Engineer: Which surface does this 89-residue minibinder cover? The target is the probable endolytic peptidoglycan transglycosylase RlpA from an Acidobacteriota bacterium.

Target sequence: MVGIGLVLSATIPTVYAAQQVAGHPSVLDTQIGDATLYAARFEGRKTASGLIFEGDKAMAAHRTYPFGTVVRVTYLRNRRSVTVVIVDRGPYGKNRQEGAIIDLSPVAAKRLGMLRVGQARVKLEVLAWGNGKYLN

Starting binder: MSKKEELIKTLRELGNVSSKDEEKRKELIKKAKELLSEISIEEKVEVFFELVNEYPKALSLDVISVFMKNPDFSKILDKFSEKIQEKNQ

Analyst: It lies across strands bearing the target's V70, T83, V85 and L127, and reaches the loops around S49 and N131. Charged target residues, including E54 and R111, flank this patch. All structures and binding outcomes here are predictions from a modeled interface, not measurements.

Engineer: The starting binder is the current lead. What do S74→T and L77→N do to it?

Analyst: This step is predicted to weaken binding sharply. Binder L77 rests against target T83 and V85; asparagine hydrogen-bonds to the T83 backbone but leaves V85. T74 leans on target R111, and the pose shifts. Losing nonpolar cover over V85 may contribute.

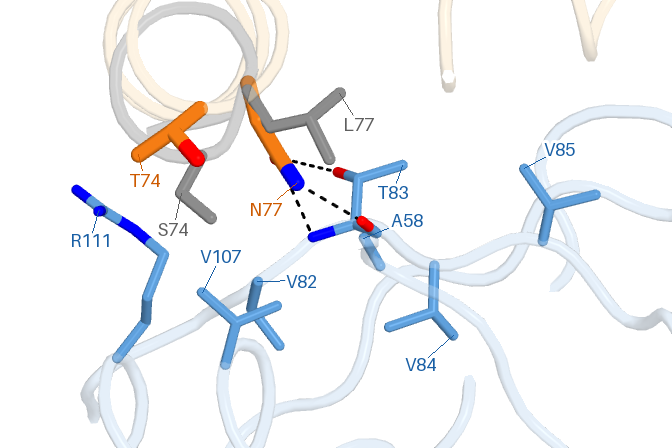
L77→N and S74→T near target T83, V85 and R111, with old side chains gray, new ones orange and target residues blue. The close-ups each come from a single predicted structure, whose polar contacts are dashed; the text counts only contacts that most of the models share.

Engineer: What about K57→L with S60→Q?

Analyst: They are expected to reduce affinity. Binder Q60 gains contact with target N131, but position 57 loses its backbone hydrogen bond to that residue, and binder F48 leaves target V70. The new contact apparently does not compensate.

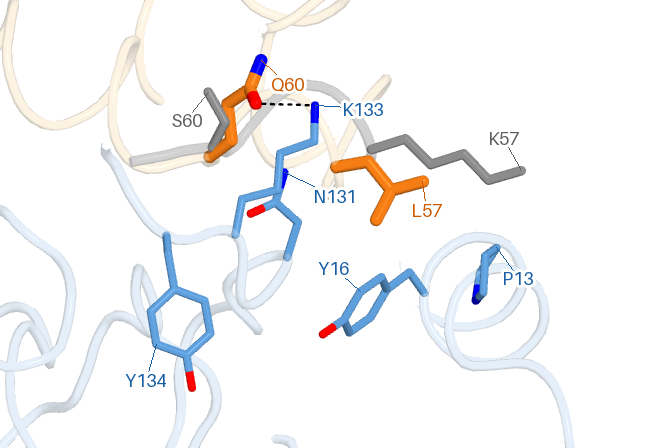
K57→L and S60→Q near target Y16, N131 and K133.

Engineer: And L61→G, F73→Y and L77→Y?

Analyst: The trio is predicted to diminish binding severely, and no reliable pose emerges. Glycine removes the side chain that meets target S49 and F67, while tyrosine adds bulk where binder L77 meets target T83 and V85. Either could hurt, but there are no new contacts to judge by.

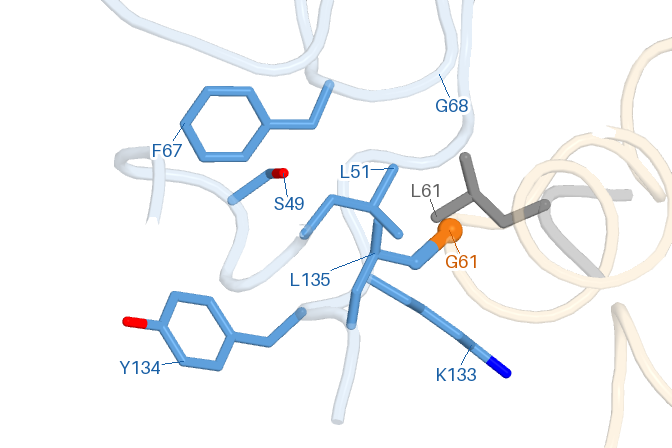
L61→G near target S49, L51 and F67.

Engineer: How do V17→T, K69→Y and N88→A fare?

Analyst: Predicted binding stays about the same. Binder K69 trades its salt bridge to target E54 for a tyrosine hydrogen bond, plus contact with target K57, plausibly an even exchange. Neither T17 nor A88 holds the target steadily.

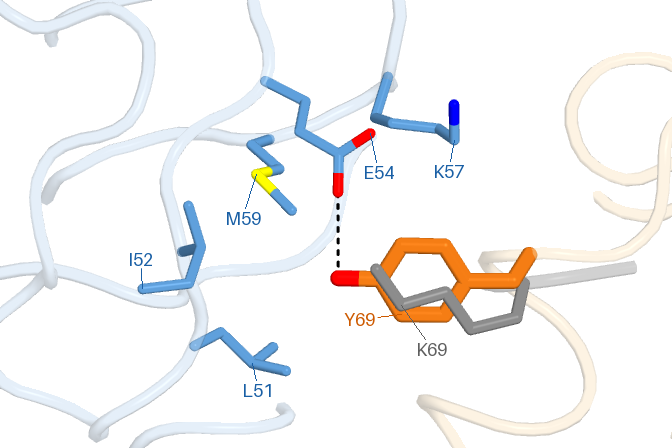
K69→Y near target E54 and K57.

Engineer: Suppose the step is N53→T with L61→N.

Analyst: That is predicted to weaken binding. Binder N61 hydrogen-bonds to the target's S49 backbone and touches L51, but gives up F67. The pose moves and binder I64 leaves target V85, while position 53 stays marginal. A polar amide probably suits this largely nonpolar pocket poorly.

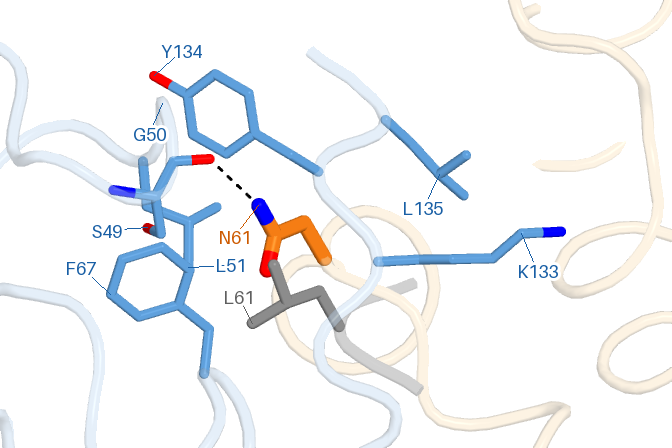
L61→N near target S49, L51 and F67.

Engineer: What happens with P56→V and A58→G?

Analyst: Affinity is expected to hold roughly steady. The binder loses proline's contact with target Y16, and G58 only grazes the target. In the shifted pose, a backbone hydrogen bond from binder L59 to target W129 may offset the one lost between binder K57 and target N131.

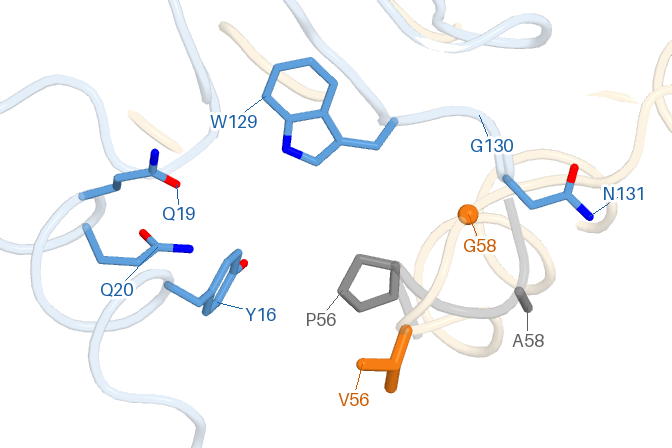
P56→V and A58→G near target Y16, W129 and N131.

Engineer: And K69→G, F73→I and I84→F?

Analyst: Little change in binding is predicted. Binder F84 keeps isoleucine's contacts with target S26 and L127, adding P25 and a backbone hydrogen bond to R72. G69 loses the salt bridge to target E54, and I73 remains peripheral. Gains and losses may cancel as the pose adjusts.

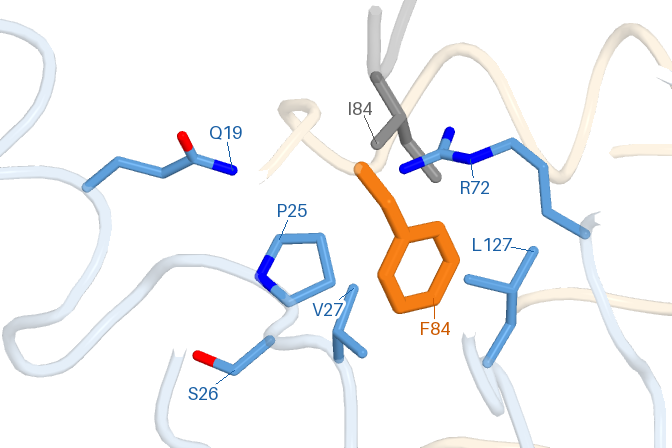
I84→F near target P25, S26, R72 and L127.

Engineer: What comes of L59→I, L77→M and Q85→M?

Analyst: They leave expected affinity much as it is. The binder shifts, with I59 adding a backbone hydrogen bond to target W129 and M85 reaching target V27. M77 keeps target T83 but loses V85, so that loss can evidently be tolerated in some settings.

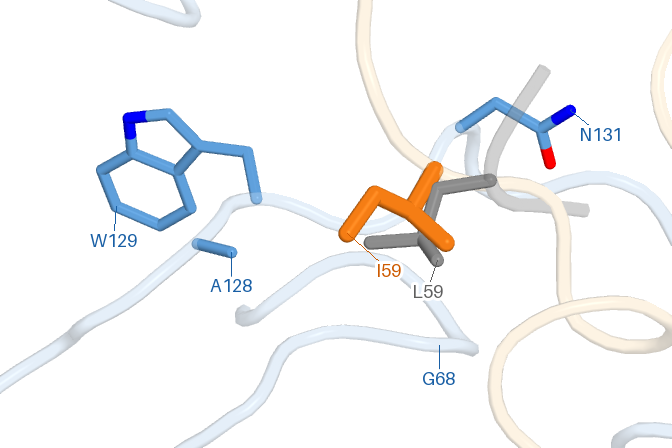
L59→I near target W129 and N131.

Engineer: How about N53→M, I64→V and D78→V?

Analyst: Together they are expected to reduce affinity greatly. Binder M53 reaches target P25 and V64 still meets target V85, but V78 cannot form aspartate's salt bridge to target R111. The pose shifts and binder I84 loses target S26 and L127. No single mutation can be blamed.

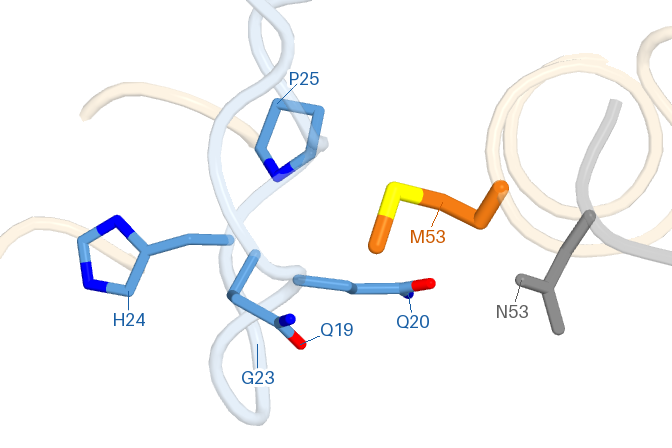
N53→M near target Q20 and P25.

Engineer: Take L14→V, L61→F and F80→V.

Analyst: This combination is predicted to diminish binding markedly. Binder F61 spreads into the pocket, adding target L51, V87 and L135 among others, but V80 loses phenylalanine's hold on target V70 and L127. The shifted binder also drops two backbone hydrogen bonds to target N131. Position 14 makes no steady contact either way. A fuller pocket apparently cannot cover those losses.

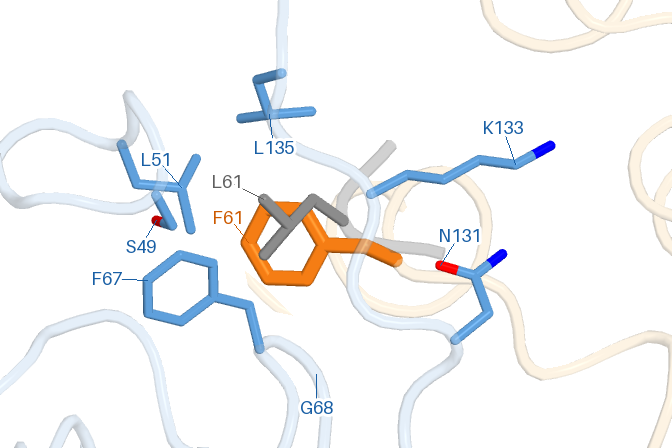
L61→F near target S49, L51, F67 and L135.

Engineer: What do L61→I and D78→Y give?

Analyst: Binding is predicted to be essentially unchanged. Binder I61 keeps target S49 and exchanges F67 for L51, V87 and L135. Y78 loses the salt bridge to target R111, so that bridge seems dispensable, at least alongside this broader nonpolar contact.

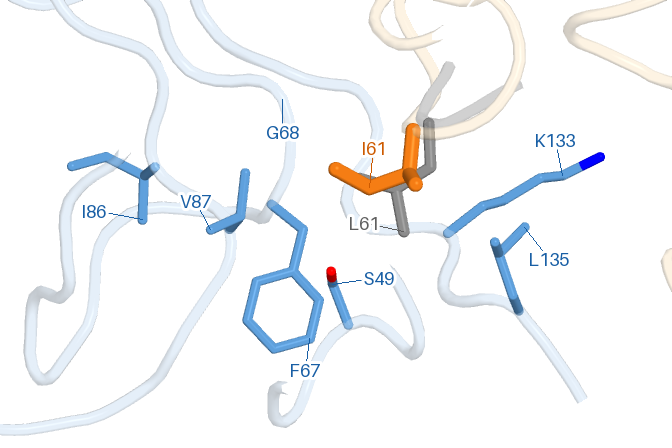
L61→I near target S49, F67, V87 and L135.

Engineer: And P56→L with N88→T?

Analyst: The pair is predicted to weaken binding substantially. Binder L56 leaves target Y16, T88 settles against target S26, and the shifted binder loses K57's backbone hydrogen bond to target N131. P56→V comes with similar losses at little cost, so the contacts do not explain this drop.

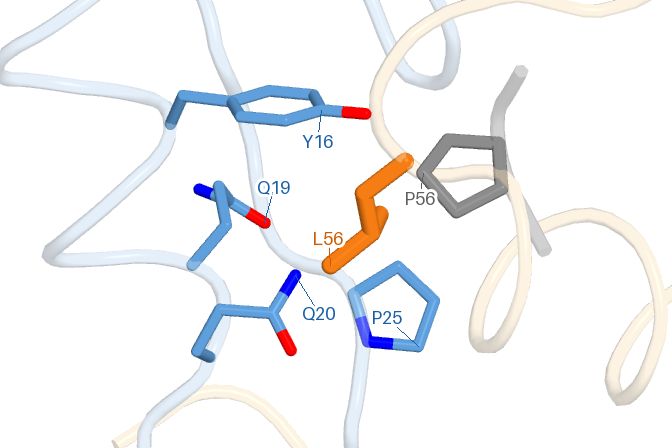
P56→L near target Y16, Q20 and P25.

Engineer: What of N53→E and D62→Q?

Analyst: No real change in affinity is expected. Binder E53 now meets target P25 and Q62 meets target L135, as the pose shifts. These contacts by polar side chains seem to add little.

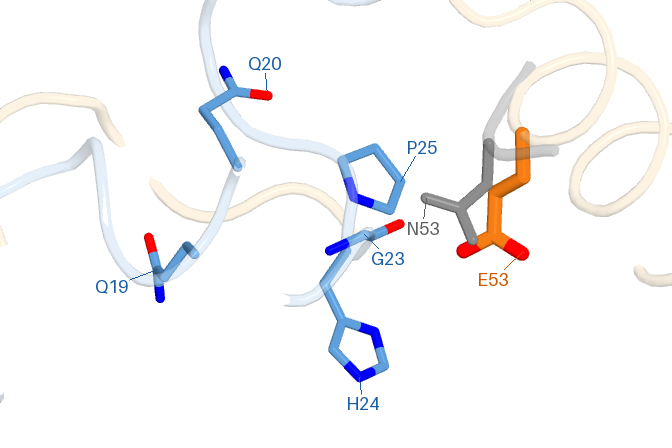
N53→E near target Q20 and P25.

Engineer: How do E54→K, L61→M and I84→Y compare?

Analyst: They are predicted to strengthen binding, and all carry forward into the current lead. Binder M61 keeps target S49 and F67 while adding L51, V87 and L135; its flexible chain may follow the pocket's shape. Y84 keeps target S26 and L127 and adds P25, hydrogen-bonding through its own backbone to R72 and through its hydroxyl to the L127 backbone. Binder S81 loses a hydrogen bond to R72, and K54 has no steady partner. The credit cannot be divided.

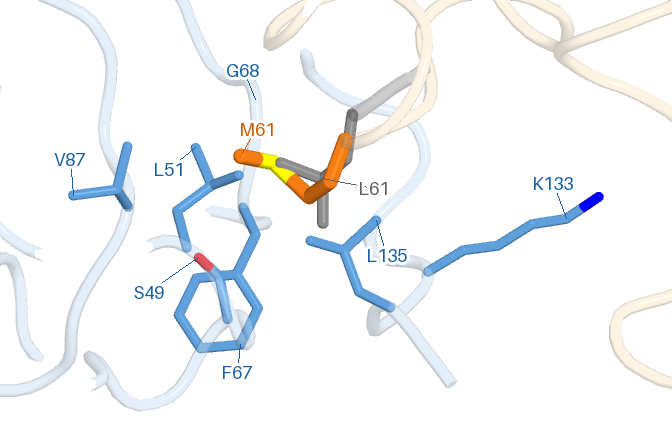
L61→M near target S49, L51, F67, V87 and L135.

Engineer: From that design, what about A58→L, M61→Y and M68→V?

Analyst: These are expected to reduce affinity steeply. Binder Y61 keeps target L51 but loses S49, F67, V87 and L135, suggesting that the ring fits poorly. The shorter V68 gives up methionine's packing against target L51, M59 and V85, while L58 only brushes target N131.

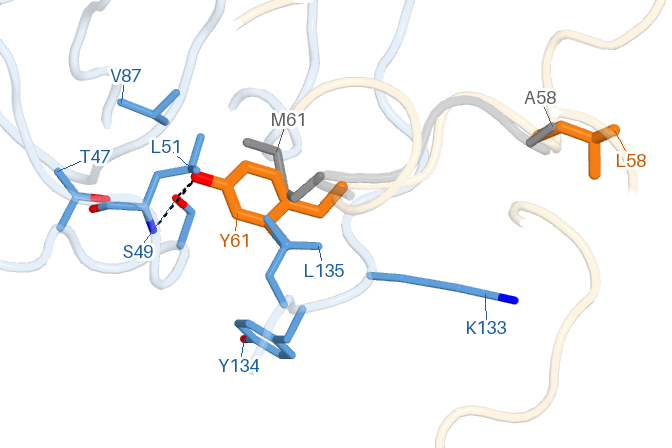
M61→Y and A58→L, with target S49, L51, V87 and L135.

Engineer: And V52→I, I64→T and F80→W?

Analyst: The step is predicted to diminish binding strongly. Binder I52 still meets target A128, T64 keeps target V85 but loses G68, and W80 retains target V70 and L127. Nearby, binder F48, L77 and S81 each lose a contact. The larger ring may crowd its neighbors, or threonine may be too polar for V85.

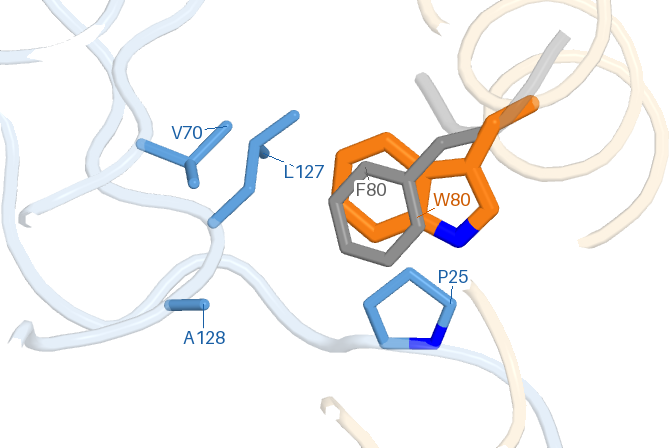
F80→W near target V70 and L127.

Engineer: What follows from F48→W and K87→H?

Analyst: Predicted affinity hardly moves. Binder W48 makes only glancing contact with target V70, where phenylalanine sits against it, and position 87 has no steady partner before or after. Close packing at 48 seems optional.

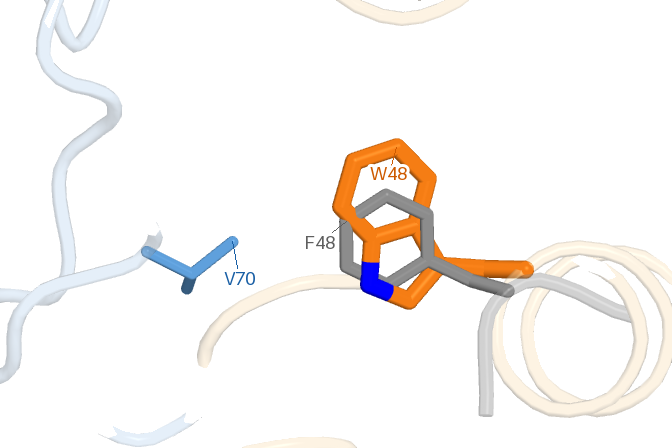
F48→W near target V70.

Engineer: How about L59→Y and M68→Y?

Analyst: This pair is expected to enhance affinity, and both join the current lead. Binder Y59 keeps a backbone hydrogen bond to target N131, lies against G68 and G130, and hydrogen-bonds to the G68 backbone. Binder Y68 leaves target V85 but covers L51, E54, K57 and M59, hydrogen-bonding to E54 and the I52 backbone. Binder K69 also forms its salt bridge to target E54. Tyrosine plausibly suits both sites because each offers surface for a ring and a partner for a hydroxyl.

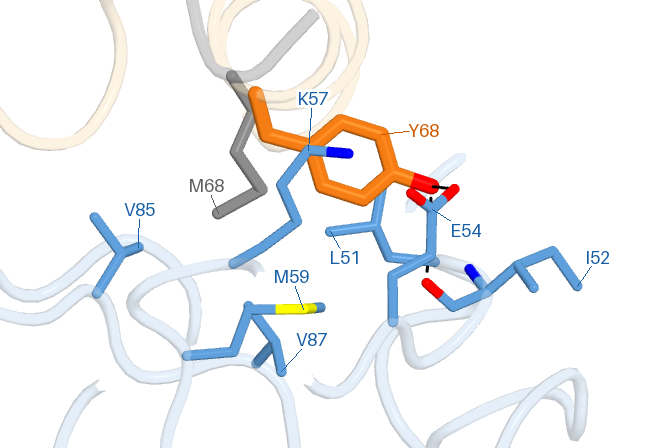
M68→Y near target L51, I52, E54, K57 and M59.

Engineer: And Y68→F with F80→P?

Analyst: They are predicted to weaken binding greatly, so neither is kept. Binder F68 still covers target L51, K57 and M59, but without a hydroxyl it loses both hydrogen bonds. P80 lets go of target V70 and L127 and may distort its helix, and the pose shifts. The hydroxyl's own contribution is not isolated.

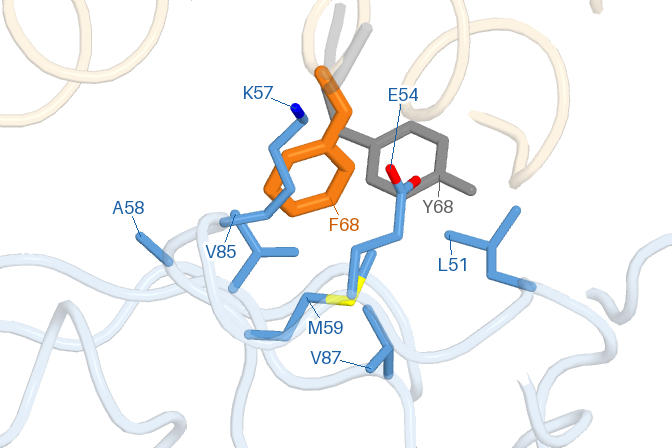
Y68→F near target L51, E54, K57 and M59.

Engineer: Which design is best overall?

Analyst: The one carrying E54→K, L59→Y, L61→M, M68→Y and I84→Y. It is predicted to bind far more strongly than the starting binder, with a confidently modeled interface.

Final binder: MSKKEELIKTLRELGNVSSKDEEKRKELIKKAKELLSEISIEEKVEVFFELVNKYPKAYSMDVISVFYKNPDFSKILDKFSEKYQEKNQ

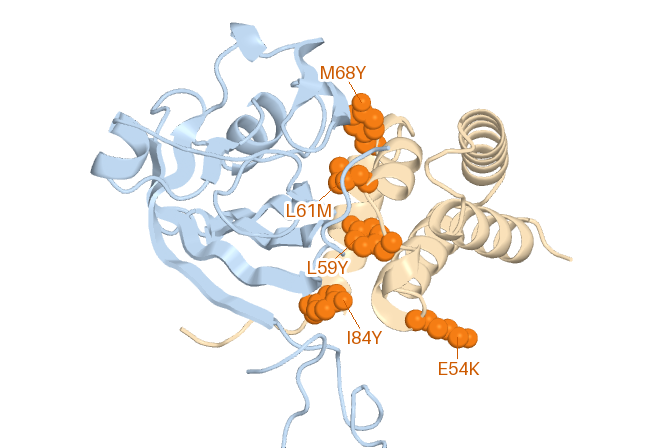
The final complex, with the target pale blue, the binder pale orange and side chains that differ from the start as orange spheres.

Engineer: So what does this target want from a binder?

Analyst: The predictions favor a nonpolar center with tyrosines around it. At binder position 61, they favor methionine in the pocket formed by target S49, L51, F67, V87 and L135, with leucine or isoleucine tolerated. They favor keeping binder F80 over target V70 and L127, and binder I64 and L77 over target V85, though methionine is tolerated at 77. Tyrosines at binder 59, 68 and 84 combine ring packing with hydrogen bonds to the target backbone at G68, I52 and L127, respectively. The salt bridges from binder K69 and D78 appear more negotiable.

The predictions argue against replacing F80, shrinking I64, or placing asparagine or tyrosine at 61 or 77. Glycine and phenylalanine at 61, and valine and phenylalanine at 68, also appear only in designs predicted to bind more weakly. Since every step combines mutations, these preferences are inferences about each position.